# Side-chain replacements in a nanobody against a HicB family antitoxin

The binder covered a surface of helices, strands and loops on the type II toxin-antitoxin system HicB family antitoxin from Rosenbergiella collisarenosi. Leucines, alanines and a tyrosine lay there alongside several charged side chains.

Target sequence, possibly one domain of the protein: MKYALKIEFDPNTDSYLATCRDLPLMASVGCTLADCILEASYGLQAAIELEKEQGRPEPIPSKAFDNEYLVAPASNGSF

Starting nanobody (VHH): QVQLVESGGGLVQPGGRLRLSCAASGFTFHVTINQWYRQSPGTERELVAAINIFGQWKDYGDSVKGRFTISRDNAKTTVYLEMNSLKPEDTATYYCSAKYRYVAYWGRGTQVTVSS

Predicted starting complex, target first:
């Protein structure tokens, strides 16, 4: 399942910042757009695990706006 | 080498307050989520608070809402837990953690004891 991410370049830090409307606790940073998307995939998974720890269901992804990126949570075995 | 160091624990009377600090060092990457957990003997570790990298989104365990506040100072690479109106039930070892990708990093913990 893919989540819609806003990814913006911050010239003050020379890096890309990713946030997710469906998982507002998730915020990820990468030096390139590709690195940021990779970091955001792990960030989505970490935020989902926190929701589960608190007894909340995995959020249903919102439809992406035209300027958003669709990113799937990293599918690995553990946290 | 990556390290998280908690400080600020101690003995305090009921109704008292403490401020815990978690200083991060050796990180060459931005973590996604910082958290405080606590554990008492014979219990499972429980989430106390969580904060995102920007500090604008926070989450708290039900038992501490309204009494504890998580915050961060990215310039000092430090995460804080302000604990007010402390109760004997808050007695625990408090651990900070940082998540990067599929890995969680943990500090050694700091003891908080609330007793008259």
């Amino acid at each position: 399942m893919k989540y819609a991410l806003k990814i913006e370049f911050d010239p003050n830090t020379d890096s890309y910042l990713a946030t997710c409307r469906d998982l507002p606790l998730m915020a990820s940073v990468g030096c390139t757009l590709a690195d940021c998307i990779l970091e955001a995939s792990y960030g989505l998974q970490a935020a989902i695990e926190l929701e589960k720890e608190q007894g909340r269901p995995e959020p249903i992804p919102s439809k992406a706006f035209d300027n958003e990126y669709l990113v799937a949570p990293a599918s690995n075995g553990s946290f | 080498q990556v390290q998280l160091v908690e400080s600020g624990g101690g003995l305090v009377q009921p109704g008292g307050r403490l401020r815990l600090s978690c200083a991060a060092s050796g990180f060459t990457f931005h973590v996604t989520i910082n958290q405080w957990y606590r554990q008492s003997p014979g219990t499972e570790r429980e989430l106390v608070a969580a904060i995102n990298i920007f500090g604008q989104w926070k989450d708290y365990g039900d038992s501490v809402k309204g009494r504890f506040t998580i915050s961060r100072d990215n310039a000092k690479t430090t995460v804080y837990l302000e604990m007010n109106s402390l109760k004997p039930e808050d007695t625990a070892t408090y651990y900070c953690s940082a998540k990067y990708r599929y890995v969680a990093y943990w500090g050694r913990g700091t003891q908080v004891t609330v007793s008259s």

Structures and effects on binding all came from computational prediction, and none was measured. Residues are numbered sequentially along each chain, without an antibody numbering scheme. Every replacement was in the binder, and each variant was compared with the working design, the best one up to that point.

## 1. Variant I33S, I51W

I33 in CDR1 packed against target L25, A46 and A47, while I51 in CDR2 only grazed target L25. With I33S and I51W together, the design ranked lower, and no reliable binding pose emerged. Serine may have given up useful nonpolar contact, or tryptophan may have been too bulky.

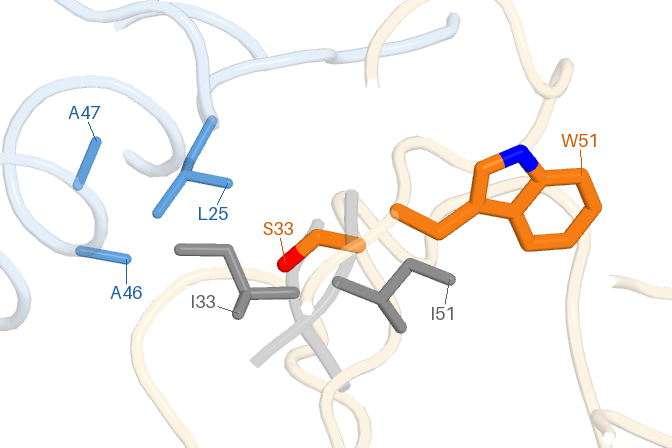
I33S and I51W near target L25, A46 and A47, with old side chains in gray, new ones in orange and target residues in blue. These views use one predicted model apiece and draw its polar contacts as dashes; the text goes by what most predictions agree on, which may be fewer bonds.

## 2. Variant I33V, I51Y, N52D

I33V and I51Y revisited those positions, and N52D replaced a CDR2 asparagine that hydrogen-bonded to the backbone of target P24 and lay against L25 and A27. Predicted affinity fell, again without a dependable pose. Aspartate cannot donate a hydrogen bond as asparagine does, which offered one explanation, although either accompanying replacement could have been responsible.

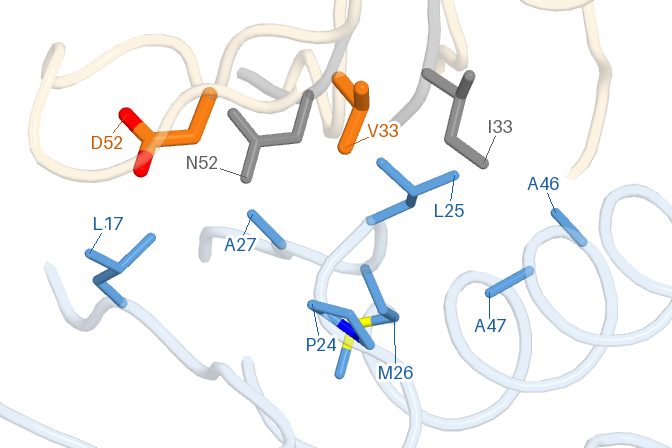
I33V and N52D with target residues including P24, L25, A27, A46 and A47.

## 3. Variant V31R, Y102G

V31R altered a CDR1 residue with no stable target contact, and Y102G removed a CDR3 ring that rested on target Y42 and F79. The ranking was essentially unchanged, and neither was kept. R31 formed salt bridges with target D35 and E39, whereas G102 hardly reached the target and several CDR1 contacts disappeared. Gains and losses may have cancelled.

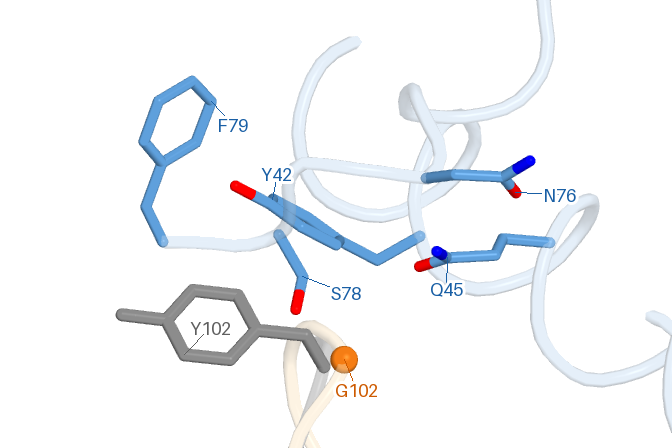
Y102G beside target Y42, Q45, N76, S78 and F79.

## 4. Variant A50T

A50 in CDR2 sat at the margin of target L25 and L50. A50T left predicted affinity about level and was not adopted. Threonine packed against target L25, and binder I33 and K99 reached target L50, but CDR1 lost contacts with target V29, G43 and A46. The larger side chain seemed merely to redistribute the packing.

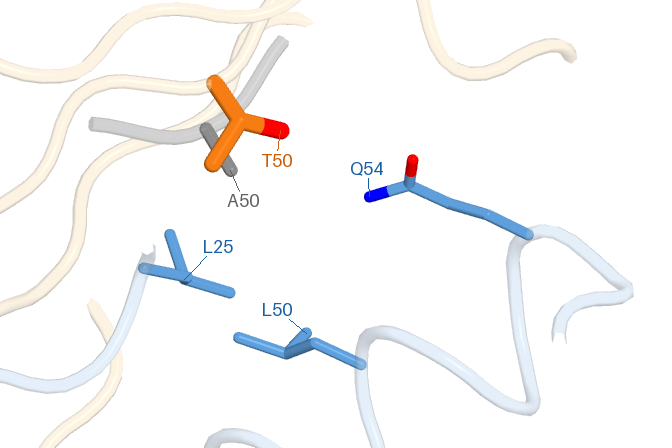
A50T near target L25, L50 and Q54.

## 5. Variant N52L, F54I

N52L removed the amide bonded to the target P24 backbone, and F54I replaced a CDR2 ring lying on target L17 and A27. The result was a predicted loss, with the binder's placement left uncertain. Both replacements were nonpolar, but hydrophobicity alone may not have substituted for a directional hydrogen bond and a flat aromatic face.

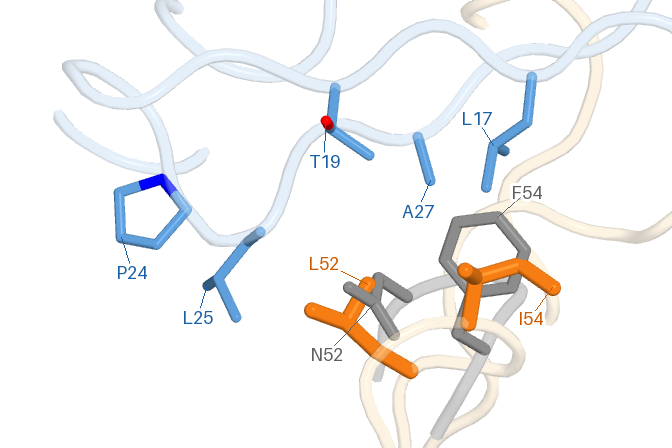
N52L and F54I with target L17, T19, P24, L25 and A27.

## 6. Variant I33R, R101I

I33R put a charge where isoleucine met target L25, A46 and A47. R101I removed a CDR3 arginine that formed a salt bridge with target E39 and lay against Y42. This variant ranked lower and yielded no trustworthy pose. Burying a charge and breaking an ion pair were both plausible causes.

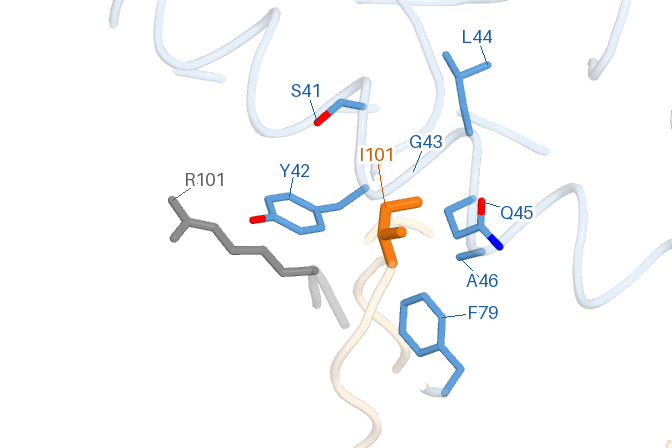
R101I, laid onto the earlier design's pose, near target Y42, Q45, A46 and F79.

## 7. Variant W57Y

W57 in CDR2 covered P24 and L25 in a target loop. Predicted affinity rose with W57Y, which became the working design. Tyrosine preserved both contacts, and binder A50 now packed against target L25 as well. The smaller ring may have let CDR2 settle more closely on the loop.

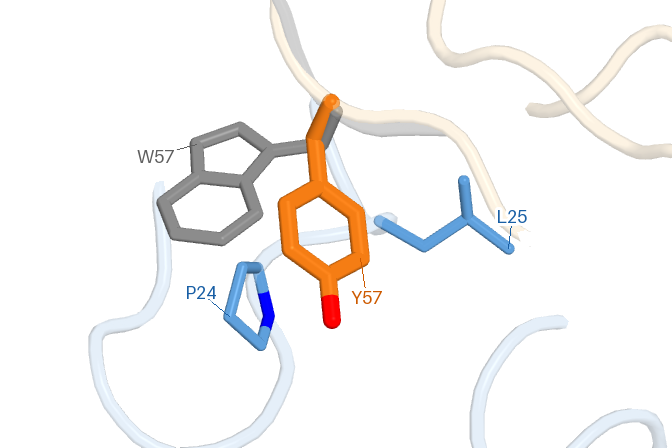
W57Y against target P24 and L25.

## 8. Variant I51V, Y102H

I51V shortened a side chain that skimmed target L25. Y102H replaced a tyrosine that now contacted target Y42, A74, S75 and N76 and hydrogen-bonded to the S75 backbone. No clear predicted change followed, and the pair was set aside. V51 stayed peripheral and H102 only brushed target Y42, while binder K99 gained a salt bridge with target E49. Tyrosine's many contacts thus appeared dispensable, or at least easily offset.

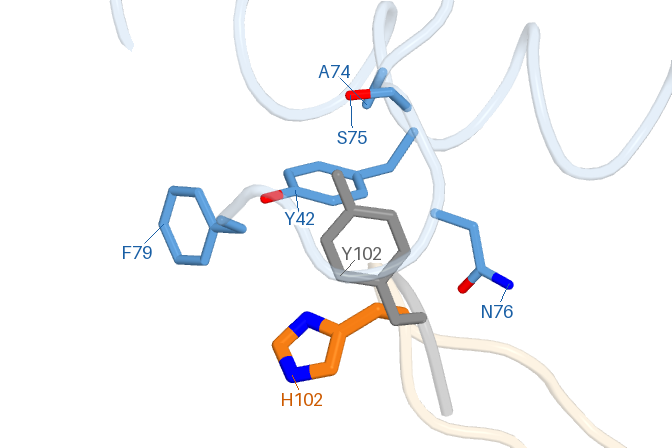
Y102H with target Y42, A74, S75, N76 and F79.

## 9. Variant R101N

R101N changed only the arginine that engaged target E39 and Y42. It gave a predicted loss. Asparagine scarcely reached E39, and contacts from binder H30 to target V29 and binder N52 to target A27 also vanished. This isolated replacement suggested that the position needed arginine's length, its charge or both.

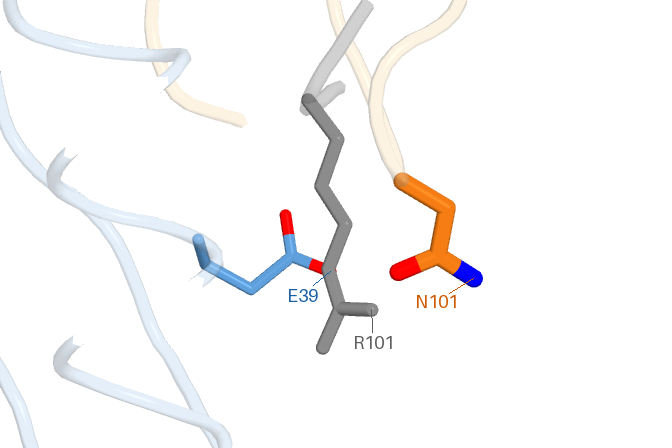
R101N near target E39, with the old binder laid onto the new pose.

## 10. Variant K58A, Y102N

K58A trimmed a CDR2 lysine with no persistent target contact, and Y102N replaced the ring spanning target Y42 and A74 to N76. The pair ranked higher and was carried forward. A58 made no contact, and N102 retained only the packing on target Y42. Elsewhere, binder I33 reached target L50 and K99 paired with target E49. A small adjustment of the interface may have helped, but neither replacement could be credited separately.

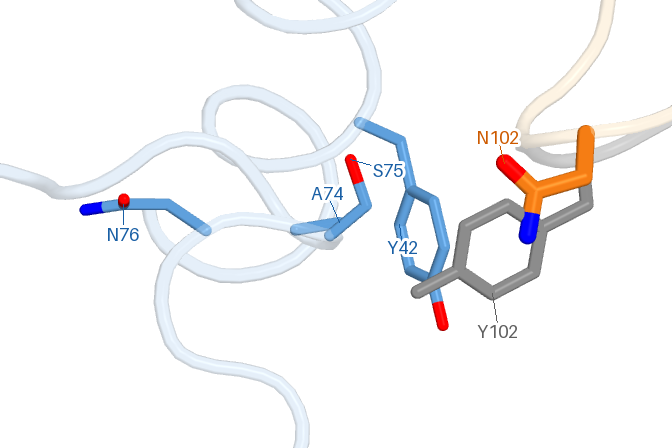
Y102N beside target Y42, A74, S75 and N76.

## 11. Variant I53V, Y100R, A104Q

I53V shortened a CDR2 residue resting on target A27. In CDR3, Y100R replaced a tyrosine hydrogen-bonded to target E39, and A104Q altered a residue without lasting target contact. A predicted gain brought all three into the working design. V53 still met target A27, Q104 remained uninvolved, and binder Q35 lost contact with target L50. R100 formed a salt bridge with target E39, making a second positive charge at this glutamate the likeliest, though unproven, explanation.

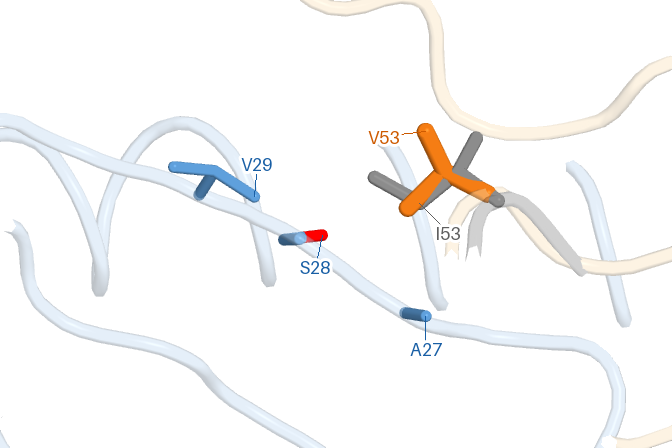
I53V near target A27, S28 and V29.

## 12. Variant K99I

K99 in CDR3 packed against target A46 and formed a salt bridge with E49. K99I ranked about equally and was not retained at this step. Isoleucine kept the A46 contact while giving up the ion pair, implying that this salt bridge contributed little overall.

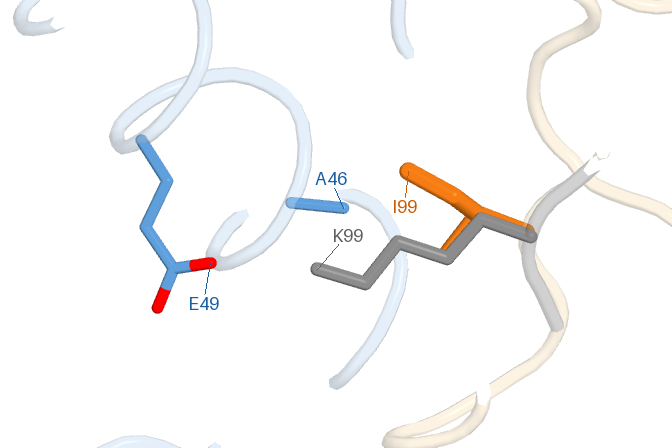
K99I with target A46 and E49.

## 13. Variant V31K, K99I

K99I, at the lysine touching target A46 and E49, was combined with V31K, at a valine with no regular target contact. Predicted affinity rose, and both were kept. K31 packed against target V29, and I99 against target A46 and L50. Binder Q35 regained target L50 and N102 hydrogen-bonded to the target A74 backbone, while H30, T32 and I33 each lost a contact. Since K99I alone had been neutral, V31K probably made the difference, perhaps in concert with I99. Its modelled role was packing, with no salt bridge.

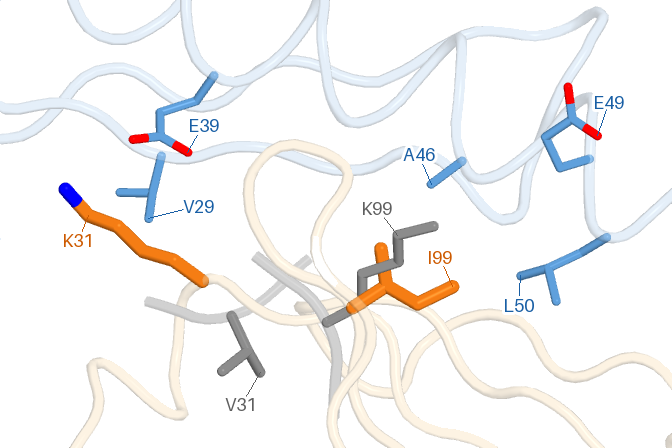
V31K and K99I with target V29, E39, A46, E49 and L50.

## 14. Variant T32S, N34L

T32S and N34L changed two CDR1 residues, neither in steady contact with the target at this stage. The variant ranked higher and became the working design. Both positions stayed off the interface, while binder D59 gained packing on target L25 and I99 lost target A46. These contacts did not explain the result, which may have reflected a change in loop shape.

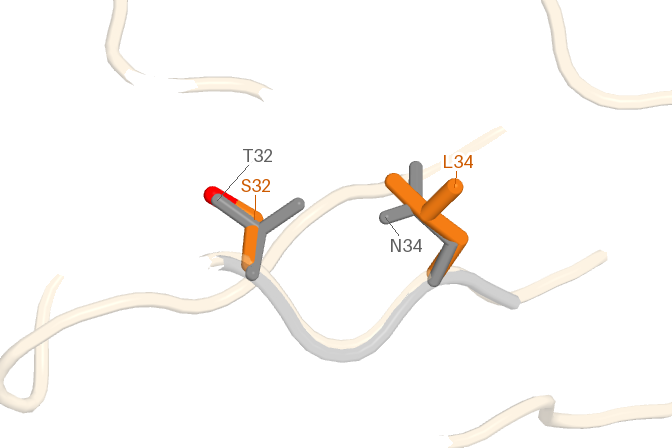
T32S and N34L, with no target residue close enough to be drawn.

## 15. Variant R101G

R101G removed the entire side chain that paired with target E39 and leaned on Y42. Predicted affinity fell sharply. G101 made backbone hydrogen bonds with target Y42 and A46, and binder K31 left target V29 for a salt bridge with E39. Meanwhile, binder N52 lost its bond to target P24, and L47 lost target L50. Such scattered changes suggested that R101 had helped position the whole binder.

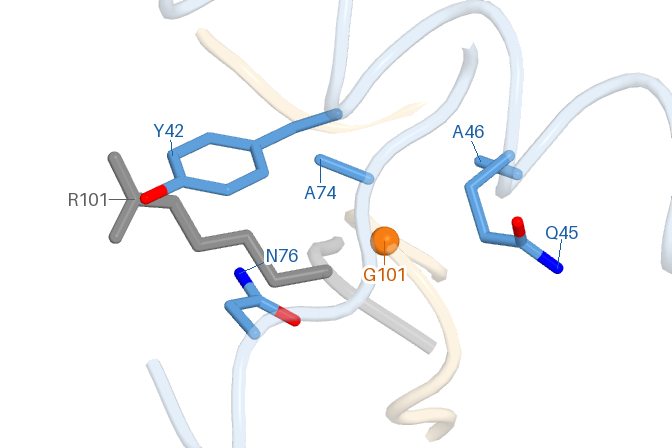
R101G near target Y42, Q45, A46, A74 and N76, with the old binder laid onto the new pose.

## 16. Variant I51D, N102R

I51D placed a charge at a residue in marginal contact with target L25. N102R replaced the asparagine that touched target Y42 and bonded to the A74 backbone. The combination produced a predicted loss and was dropped. D51 remained peripheral, while R102 packed against and hydrogen-bonded to target Y42 but lacked the A74 bond. That missing bond, or an aspartate at a position that usually faces the nanobody core, could have been the cause.

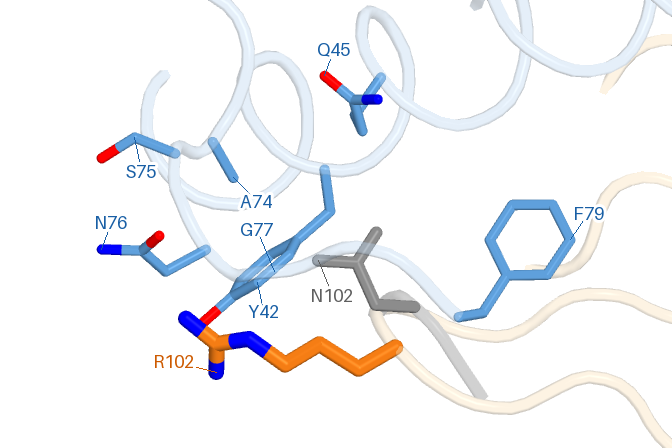
N102R with target residues including Y42, Q45, A74 and F79.

## 17. Variant Y57G, R101Q

Y57G removed the ring covering target P24 and L25, and R101Q neutralized the residue engaging target E39 and Y42. The variant ranked lower and was discarded. G57 barely reached the target loop, while Q101 kept the Y42 packing and made a hydrogen bond to E39 in place of the salt bridge. Both changes plausibly weakened the predicted interface, in unknown proportions.

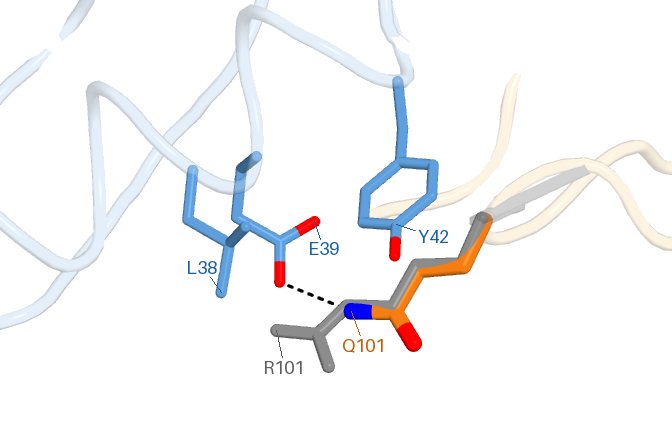
R101Q beside target L38, E39 and Y42.

## The final design and what the target favors

The best design was variant 14, which carried V31K, T32S, N34L, I53V, W57Y, K58A, K99I, Y100R, Y102N and A104Q. It ranked far higher than the starting nanobody, and its interface was predicted with confidence.

Final sequence: QVQLVESGGGLVQPGGRLRLSCAASGFTFHKSILQWYRQSPGTERELVAAINVFGQYADYGDSVKGRFTISRDNAKTTVYLEMNSLKPEDTATYYCSAIRRNVQYWGRGTQVTVSS

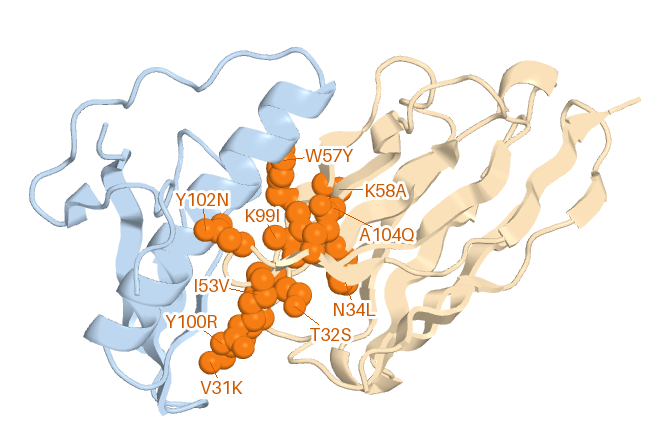
The final complex, with the target in pale blue, the binder in pale orange and side chains that differ from the start as orange spheres.

The predictions favored positive charge at target E39, supplied by binder R100 and R101. R101, which also lay against target Y42, had the strongest support, since every variant replacing it ranked lower. Around target L17, P24, L25 and A27, the preferred CDR2 had a hydrogen-bonding asparagine at 52, a small nonpolar residue at 53 and aromatic rings at 54 and 57, with tyrosine outranking tryptophan at 57.

Binder Q35, L47 and I99 covered target L50, K31 lay on target V29, and a compact polar N102 reached target Y42 and A74. Binder Y37 hydrogen-bonded to target E53 and D59 paired with target R56, although neither was varied.

The predictions argued against a short or neutral side chain at binder position 101. With less certainty, because the replacements came in combinations, they also disfavored changing I33, placing bulky or acidic residues at 51, and removing the amide at 52 or the rings at 54 and 57. Extra contacts or salt bridges did not by themselves ensure a predicted gain.